# Refining a minibinder against a transporter substrate-binding domain

The binder covers a largely helical surface on a transporter substrate-binding domain-containing protein from Enterobacterales. Leucine, valine and tyrosine side chains offer places to pack, while polar loops border the site. The 77-residue minibinder approaches mainly through helices 4 and 5.

Target sequence: LSNPVYLDQLAVASIEGYDTLDQLKGKKVGTVEGYAWVTQMENELEGSTTYPSSLNLAQDIQSKRIDAGLEGYGAAVVLNKNSNVKVRLLKADPR

Starting binder: SEAALREYFKRDPDGALQIWVRKVADDPEASERFLRILIRALIERGALESALERLANDDDISDRVRAAFADTLGRMQ

Backbone model:
């Protein structure tokens, strides 16, 4: 079974339109508590903040309190589609 | 009733989503267990993308409802 992009794919949500981990180095990046991949990706991203929900994360991205969110593609789309935040699939996902 | 929704859900996951969205808006403490079953049915029917598009674009759906769906989906991964 092929996995739809909305199941397993990580995305970067950002106003700038980032889509690589290299672009996120040195940026204020948020993740969402409870995703299985969070611990692995926190090791890749110095200084990340873990949010209790996708809503809290989306609010901080949209208000420019942080630079980007790294999260599931479906969650990012649902909460950011009608905003100035771009949602791009993560390229070269090290998982 | 919840039992009636589950029977309808098995037959029409897209219609069940519409009913669930309205029910959560009326009762924001709707069960995550029900939502997990709905999401699995949407995935099996290839309808998750259309459900997410509907949730994203329907201005009558609150961000709380959107987040409940998104957070449940994320925890299933």
């Amino acid at each position: 079974l092929s996995n739809p992009v909305y199941l397993d794919q990580l995305a970067v949500a950002s106003i700038e339109g980032y889509d690589t981990l290299d672009q996120l180095k040195g940026k204020k990046v948020g993740t969402v508590e409870g995703y299985a991949w969070v611990t692995q990706m926190e090791n890749e991203l110095e200084g990340s903040t873990t949010y209790p929900s996708s809503l809290n994360l989306a609010q901080d991205i949209q208000s420019k309190r942080i630079d980007a969110g790294l999260e599931g593609y479906g969650a990012a789309v649902v909460l950011n589609k009608n905003s100035n935040v771009k949602v791009r699939l993560l390229k070269a996902d090290p998982r | 009733s919840e039992a009636a929704l589950r029977e309808y859900f098995k037959r029409d996951p897209d219609g069940a989503l519409q009913i669930w969205v309205r029910k959560v808006a009326d009762d924001p403490e709707a069960s995550e267990r029900f939502l997990r079953i709905l999401i699995r049915a949407l995935i099996e029917r290839g309808a998750l993308e259309s459900a997410l598009e509907r949730l994203a674009n329907d201005d009558d759906i609150s961000d709380r409802v959107r987040a409940a769906f998104a957070d449940t989906l994320g925890r299933m991964q």

All structures and binding outcomes here are computed, and none has been measured. Each candidate is compared with the parent sequence, the best design up to that point. Changes always refer to the binder, and target residues are identified as such.

## Glu49Leu/Arg66Gln

Glu49 in helix 4 rests against target Tyr6, and Arg66 in helix 5 against target Val78. The Glu49Leu/Arg66Gln variant's predicted engagement with the target fades sharply. No reliable bound arrangement emerges. Arginine's long hydrocarbon stem may cover the valine better than glutamine can, though either change could be responsible.

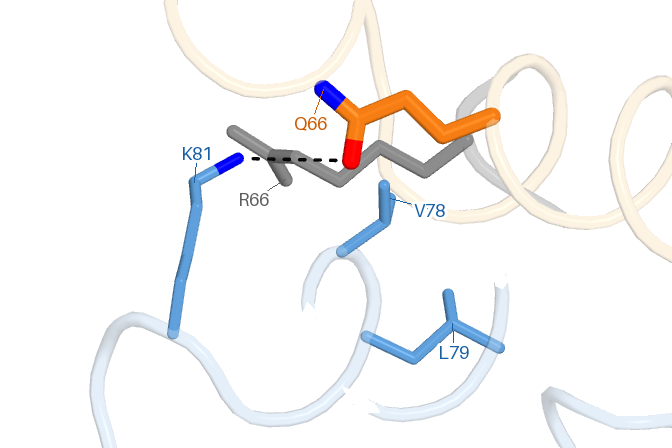
Arg66Gln near target Val78, Leu79 and Lys81, with the old side chain gray, the new one orange and target residues blue. The close-ups each come from a single predicted structure, whose polar contacts are dashed; the text follows the consensus of the predictions, so the two can differ.

## Arg66Tyr/Arg75Tyr

Arg66 lies on target Val78, while Arg75, also in helix 5, only grazes target Gly34. If the binder takes on Arg66Tyr/Arg75Tyr, its engagement will likely be severely impaired. Its placement becomes uncertain, perhaps because rigid rings fit less easily than flexible, charged chains.

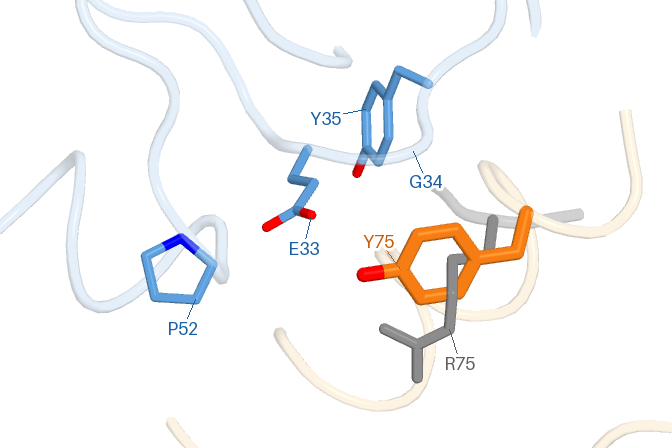
Arg75Tyr beside target Glu33, Gly34, Tyr35 and Pro52.

## Leu48Asp/Arg66Val

Leu48 in helix 4 nestles against target Tyr6 and Leu7, and Arg66 meets target Val78. The thing to know about Leu48Asp/Arg66Val is that it greatly weakens the predicted interaction. The model cannot settle on a complex. Aspartate would put charge on a greasy patch, and valine is short and poorly suited to helices.

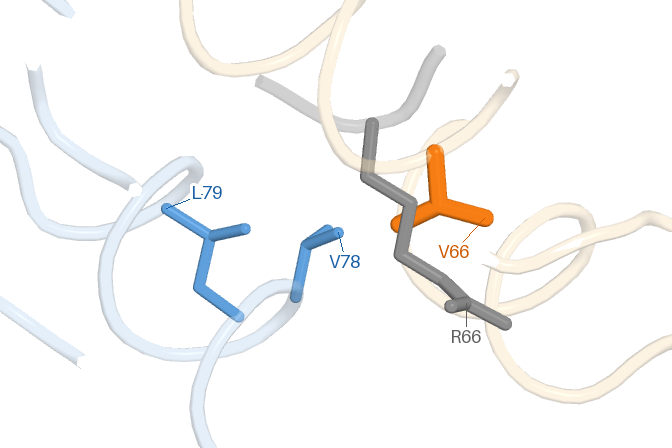
Arg66Val near target Val78 and Leu79.

## Ala67Ser/Gly74Gln

In helix 5, Ala67 touches target Leu55 and Gly74 just brushes target Tyr35. The Ala67Ser/Gly74Gln variant's engagement likely intensifies, and it becomes the parent sequence.

Ser67 keeps the packing and adds a hydrogen bond to the backbone of target Leu55. Gln74 hydrogen-bonds to target Tyr35, Ser54 and the Gly72 backbone, and packs against target Tyr35 and Ala75. Both changes seem to reach previously unused polar partners.

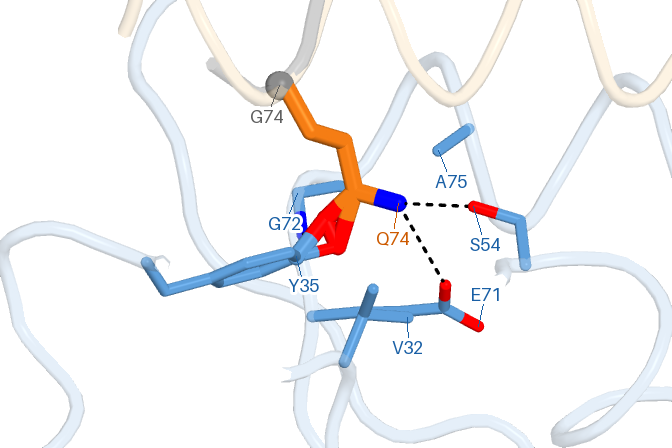
Gly74Gln among target Tyr35, Ser54, Gly72 and Ala75.

## Asn57Asp/Arg66Leu

Asn57 in helix 4 leans on target Lys81 and hydrogen-bonds to target Asn82, while Arg66 covers target Val78. With Asn57Asp/Arg66Leu, engagement will likely be badly impaired. No dependable complex is found. Aspartate cannot donate a hydrogen bond as asparagine does, but this is also another loss involving Arg66.

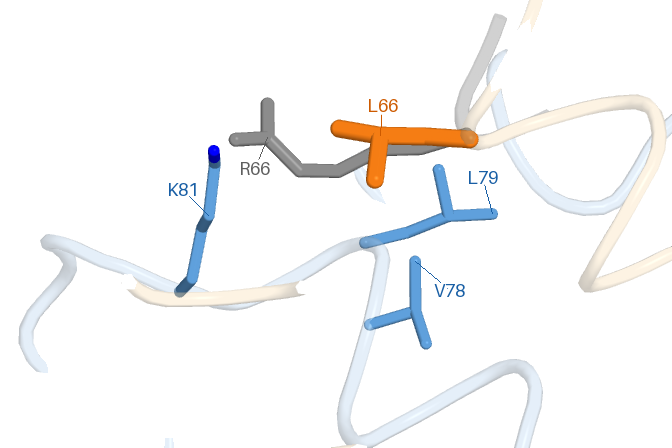
Arg66Leu near target Val78, Leu79 and Lys81.

## Leu48Tyr/Gln74Lys

Leu48 contacts target Tyr6 and Leu7, and Gln74 bonds to target Tyr35, Ser54 and Gly72. Leu48Tyr/Gln74Lys greatly strengthens the predicted interaction, and both changes join the parent sequence.

Tyr48 keeps target Tyr6. Lys74 lies along target Tyr35 and hydrogen-bonds to the backbone of target Glu33, whose acidic side chain may favor a nearby positive charge. Binder Glu49 gains a hydrogen bond to target Tyr73, and both it and Leu52 pack on that ring. Binder Asn57 and Ser67 lose their hydrogen bonds, so overall fit seems to matter more than keeping every bond.

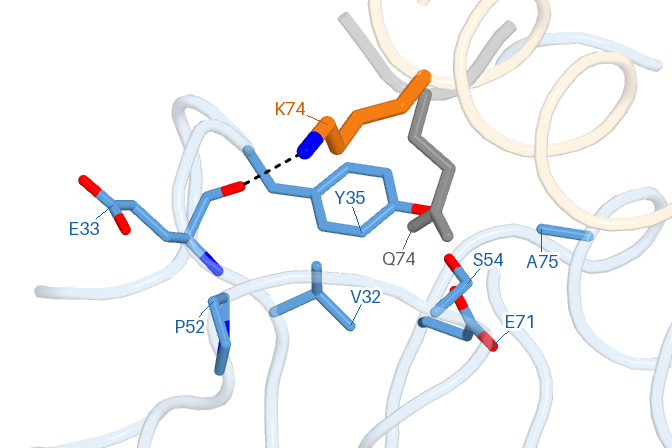
Gln74Lys beside target Glu33, Tyr35 and Ser54.

## Phe69Ile/Ala70Val

Phe69 and Ala70 in helix 5 sit against target Val78 and Ala75, respectively. The Phe69Ile/Ala70Val variant's engagement likely falls steeply. Its binding mode is unresolved. Both replacements branch close to the backbone, which may strain the helix or crowd a tight junction.

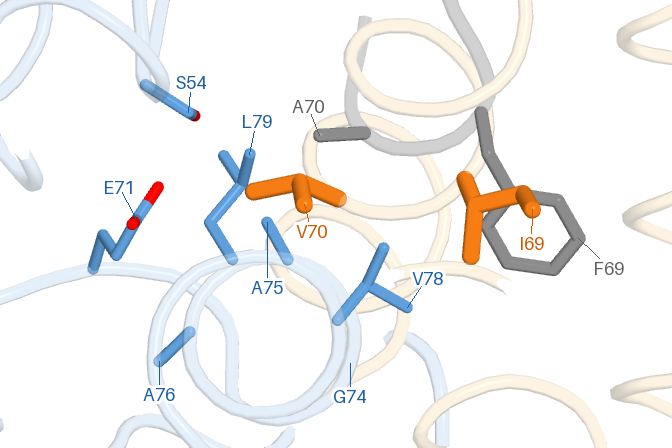
Ala70Val and Phe69Ile, overlaid on the parent's pose, near target Ala75, Val78 and Leu79.

## Arg66Leu/Lys74Gln

Arg66 touches target Val78, and Lys74 spans target Tyr35 and the Glu33 backbone. If the binder takes on Arg66Leu/Lys74Gln, engagement will likely be much reduced.

Leu66 still covers target Val78 and adds target Lys81, while Gln74 keeps lysine's contacts. However, binder Tyr48 leaves target Tyr6, and Glu49 loses its bond to target Tyr73. Removing the positive charges may matter even where local contacts survive.

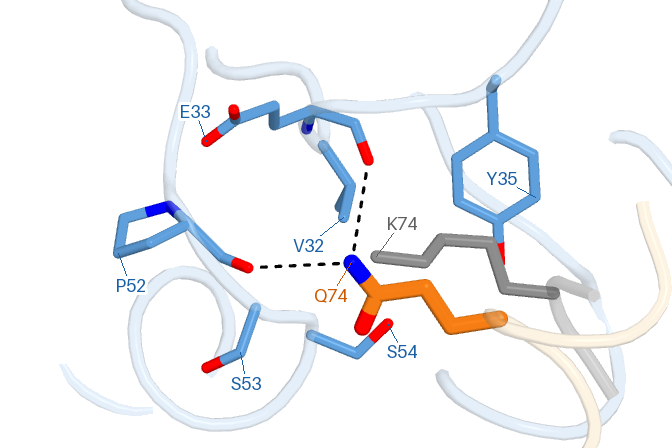
Lys74Gln beside target Val32, Glu33 and Tyr35.

## Arg40Asn/Phe69Met

Arg40 in helix 3 has no lasting target contact, whereas Phe69 meets target Val78. Arg40Asn/Phe69Met is predicted to weaken the interaction considerably. The binder finds no convincing position. Methionine may lack the ring's firm shape, or asparagine may destabilize helix 3.

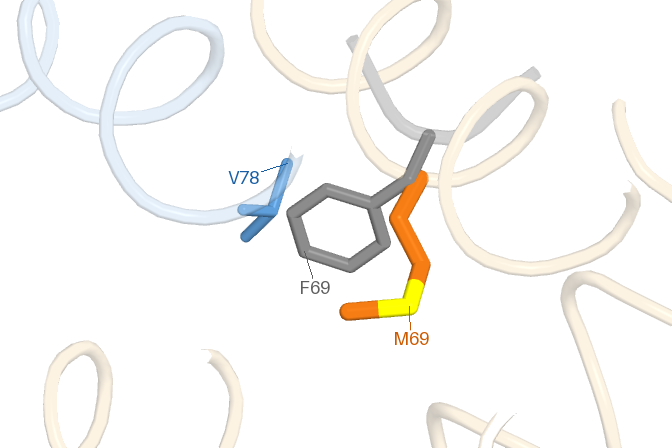
Phe69Met beside target Val78.

## Asp59Asn/Lys74Ala

Asp59, in a loop, skims target Asn82, and Lys74 holds target Glu33 and Tyr35. The Asp59Asn/Lys74Ala variant's engagement likely fades dramatically. The modelled complex is unreliable, plausibly because alanine has neither lysine's reach nor its charge.

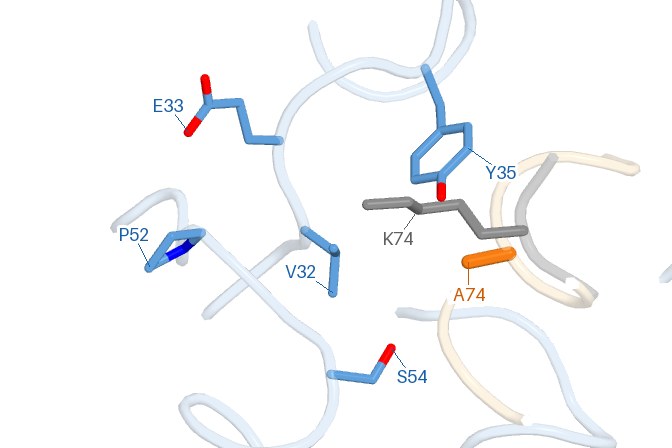
Lys74Ala near target Glu33 and Tyr35.

## Asn57Glu/Lys74Gly

Asn57 now only brushes target Lys81 and Asn82, while Lys74 engages target Glu33 and Tyr35. With Asn57Glu/Lys74Gly, engagement will likely be heavily impaired. Glu57 stays peripheral, and Gly74 loses the hydrogen bond and scarcely reaches the tyrosine. The missing lysine side chain is the likelier cause.

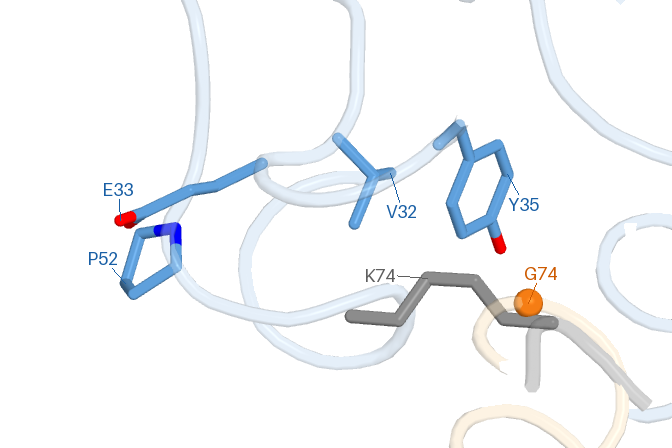
Lys74Gly near target Val32, Glu33 and Tyr35.

## Leu52Phe/Lys74Arg

Leu52 in helix 4 fits against target Tyr73, Gly74, Val77 and Val78, and Lys74 reaches target Glu33 and Tyr35. Leu52Phe/Lys74Arg markedly weakens the predicted interaction.

Arg74 retains lysine's contacts and adds target Val32, but Phe52 loses both valines. Binder Glu49 loses its bond to target Tyr73, and Glu53 its salt bridge with target Lys81. The ring may be too bulky for helix 4 to seat properly.

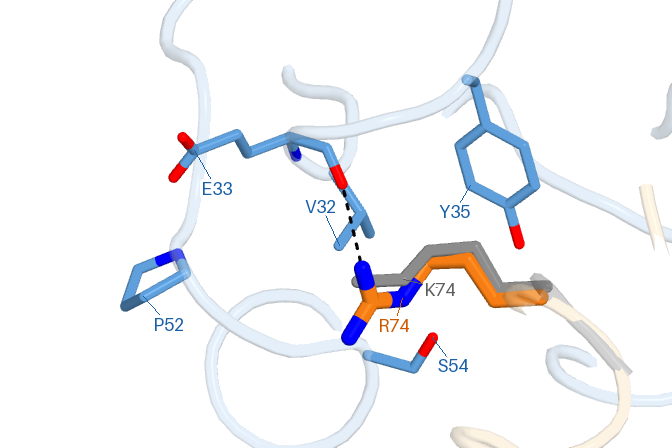
Lys74Arg among target Val32, Glu33 and Tyr35.

## Ile39Leu/Leu52Phe

Ile39 in helix 3 lies at the fringe of target Leu7, and Leu52 occupies the patch around target Tyr73 and Val78. The Ile39Leu/Leu52Phe variant's engagement likely drops sharply.

The binder shifts, with Leu39 packing on target Leu7 and Tyr48 trading target Tyr6 for bonds to target Asp8 and Gln9. Phe52 again misses the valines, and the same Glu49 and Glu53 bonds disappear. This repetition points to phenylalanine as a poor fit.

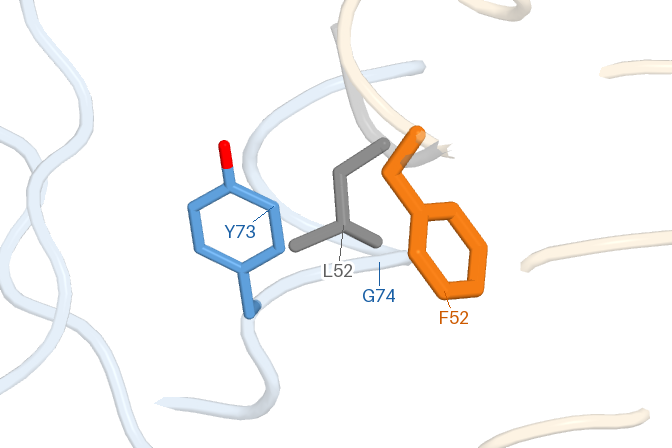
Leu52Phe beside target Tyr73 and Gly74, with the parent overlaid on the new pose.

## Asn57Glu/Lys74Gln

Asn57 is marginal to target Lys81 and Asn82, and Lys74 contacts target Glu33 and Tyr35. If the binder takes on Asn57Glu/Lys74Gln, engagement will likely be far weaker.

Both replacements keep similar contacts, though binder Gln77 loses its hydrogen bond to target Trp37. Contacts explain little of so large a drop, and the more negative net charge may contribute.

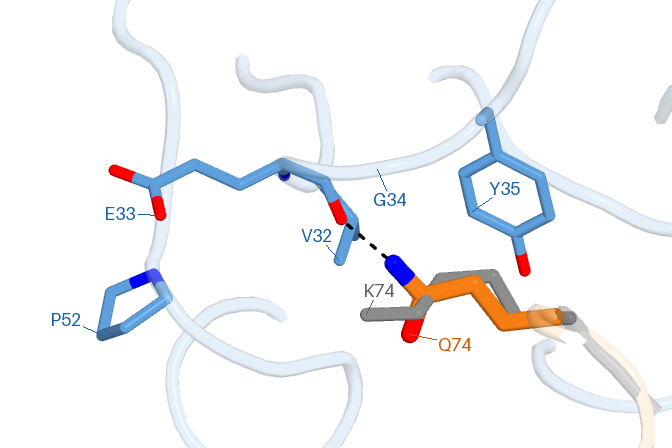
Lys74Gln near target Glu33, Gly34 and Tyr35.

## Ala56Lys/Leu73Phe

Ala56 in helix 4 tucks against target Val78 and Lys81, and Leu73 in helix 5 against target Gly74. Ala56Lys/Leu73Phe severely weakens the predicted interaction. No trustworthy docking emerges. Both changes add bulk at close contacts, and Lys56 could also repel the target lysine.

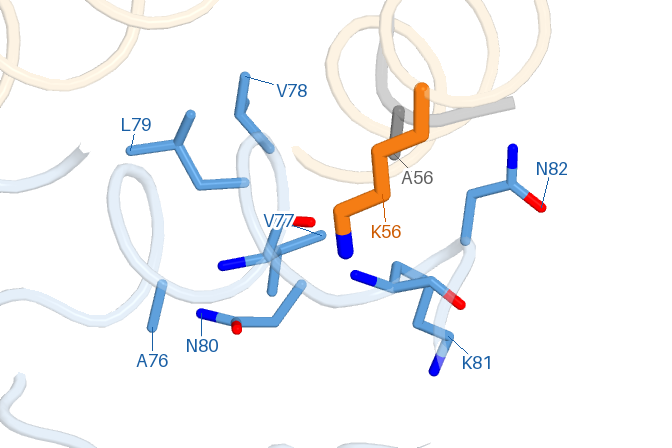
Ala56Lys, overlaid on the parent's pose, near target Val78, Lys81 and Asn82.

## Phe69Asn/Gln77Leu

Phe69 rests on target Val78. Terminal Gln77 hydrogen-bonds to target Trp37 and the Leu7 backbone, and packs against target Asp8 and Tyr35. The Phe69Asn/Gln77Leu variant's engagement likely fades steeply. Its orientation is undetermined, perhaps because a hydrophobic contact and a polar anchor go together.

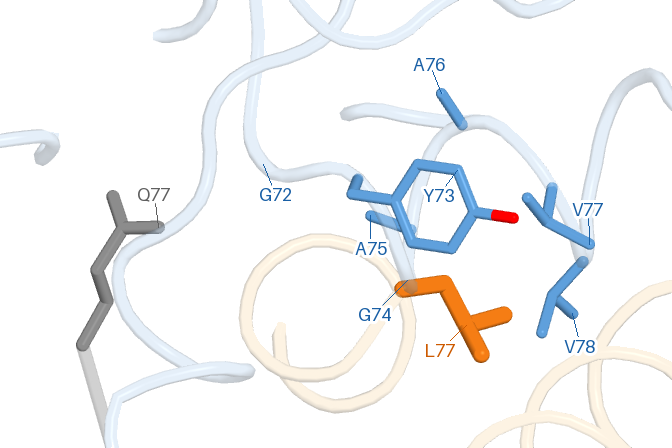
Gln77Leu, overlaid on the parent's pose, with target Tyr73, Gly74 and Val78.

## Lys74Leu/Gln77Leu

Lys74 bonds to the target Glu33 backbone, and Gln77 to target Leu7 and Trp37. With Lys74Leu/Gln77Leu, engagement will likely be impaired, though less drastically than in the preceding candidate.

Leu74 packs on target Val32, Tyr35 and Ala75, and Leu77 on target Asp8 and Trp37. Their packing apparently only partly replaces the lost hydrogen bonds.

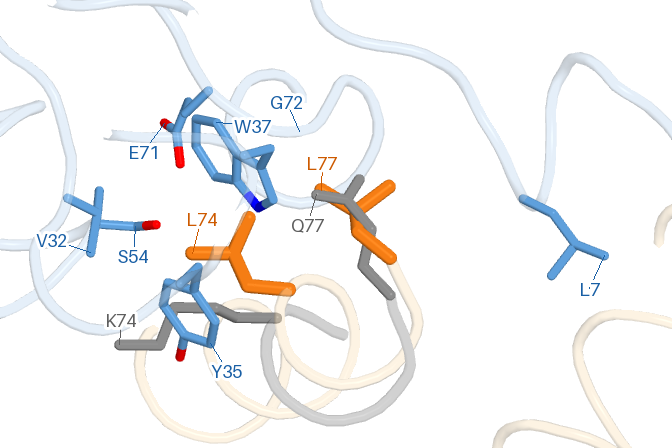
Gln77Leu and Lys74Leu among target Leu7, Val32, Tyr35 and Trp37.

## Arg45Gly/Ser67Asp

Arg45 in helix 3 makes no consistent target contact, and Ser67 touches target Leu55. Arg45Gly/Ser67Asp strengthens the predicted interaction, and both changes are kept.

Asp67 restores the hydrogen bond to the backbone of target Leu55, and binder Arg66 gains contact with target Leu79. A carboxylate is well suited to accepting a bond from a backbone amide. Gly45 stays off the target but might ease the turn out of helix 3, so credit cannot be assigned to either alone.

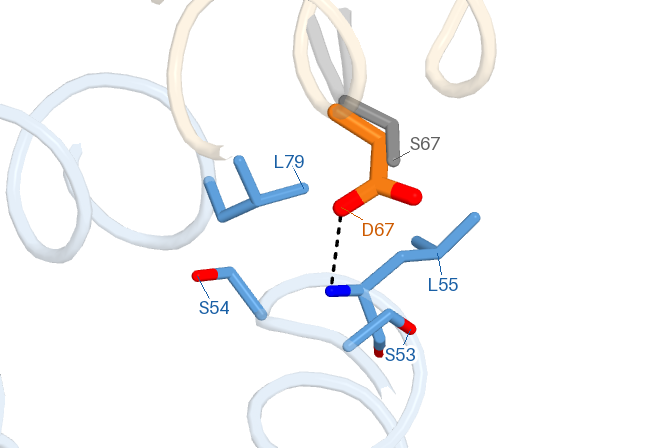
Ser67Asp beside target Ser53, Ser54, Leu55 and Leu79.

## What this target wants from a binder

The best design carries Arg45Gly/Leu48Tyr/Ala67Asp/Gly74Lys relative to the start. It is predicted to bind far better, with a confidently modelled interface.

Final binder: SEAALREYFKRDPDGALQIWVRKVADDPEASERFLRILIRALIEGGAYESALERLANDDDISDRVRDAFADTLKRMQ

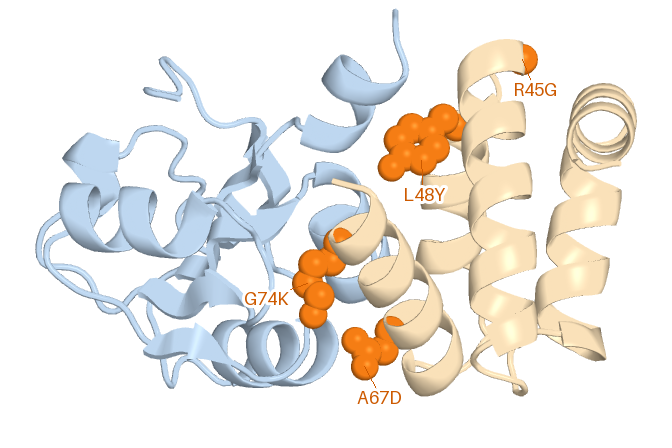
The final complex, with the target pale blue, the binder pale orange and side chains that differ from the start as orange spheres.

The predictions favor a closely fitted hydrophobic center around target Tyr73 to Leu79. On the binder, that means leucine at 52 and 73, small alanines at 56 and 70, phenylalanine at 69 and the long stem of Arg66. At one edge, binder Ile43 and Tyr48 cover target Tyr6.

Around this center, they favor polar side chains that reach specific partners. Binder Lys74 serves target Glu33 and Tyr35, Asp67 the target Leu55 backbone, and Gln77 target Leu7 and Trp37. Binder Glu49 bonds to target Tyr73, and Glu53 pairs with target Lys81.

The predictions discourage extra bulk at binder positions 52, 56, 70 and 73, negative charge at 48, replacing Arg66 or Phe69, and trading Lys74 or Gln77 for nonpolar residues. Because changes come in pairs, these preferences are inferences, best supported where a loss recurs with different partners.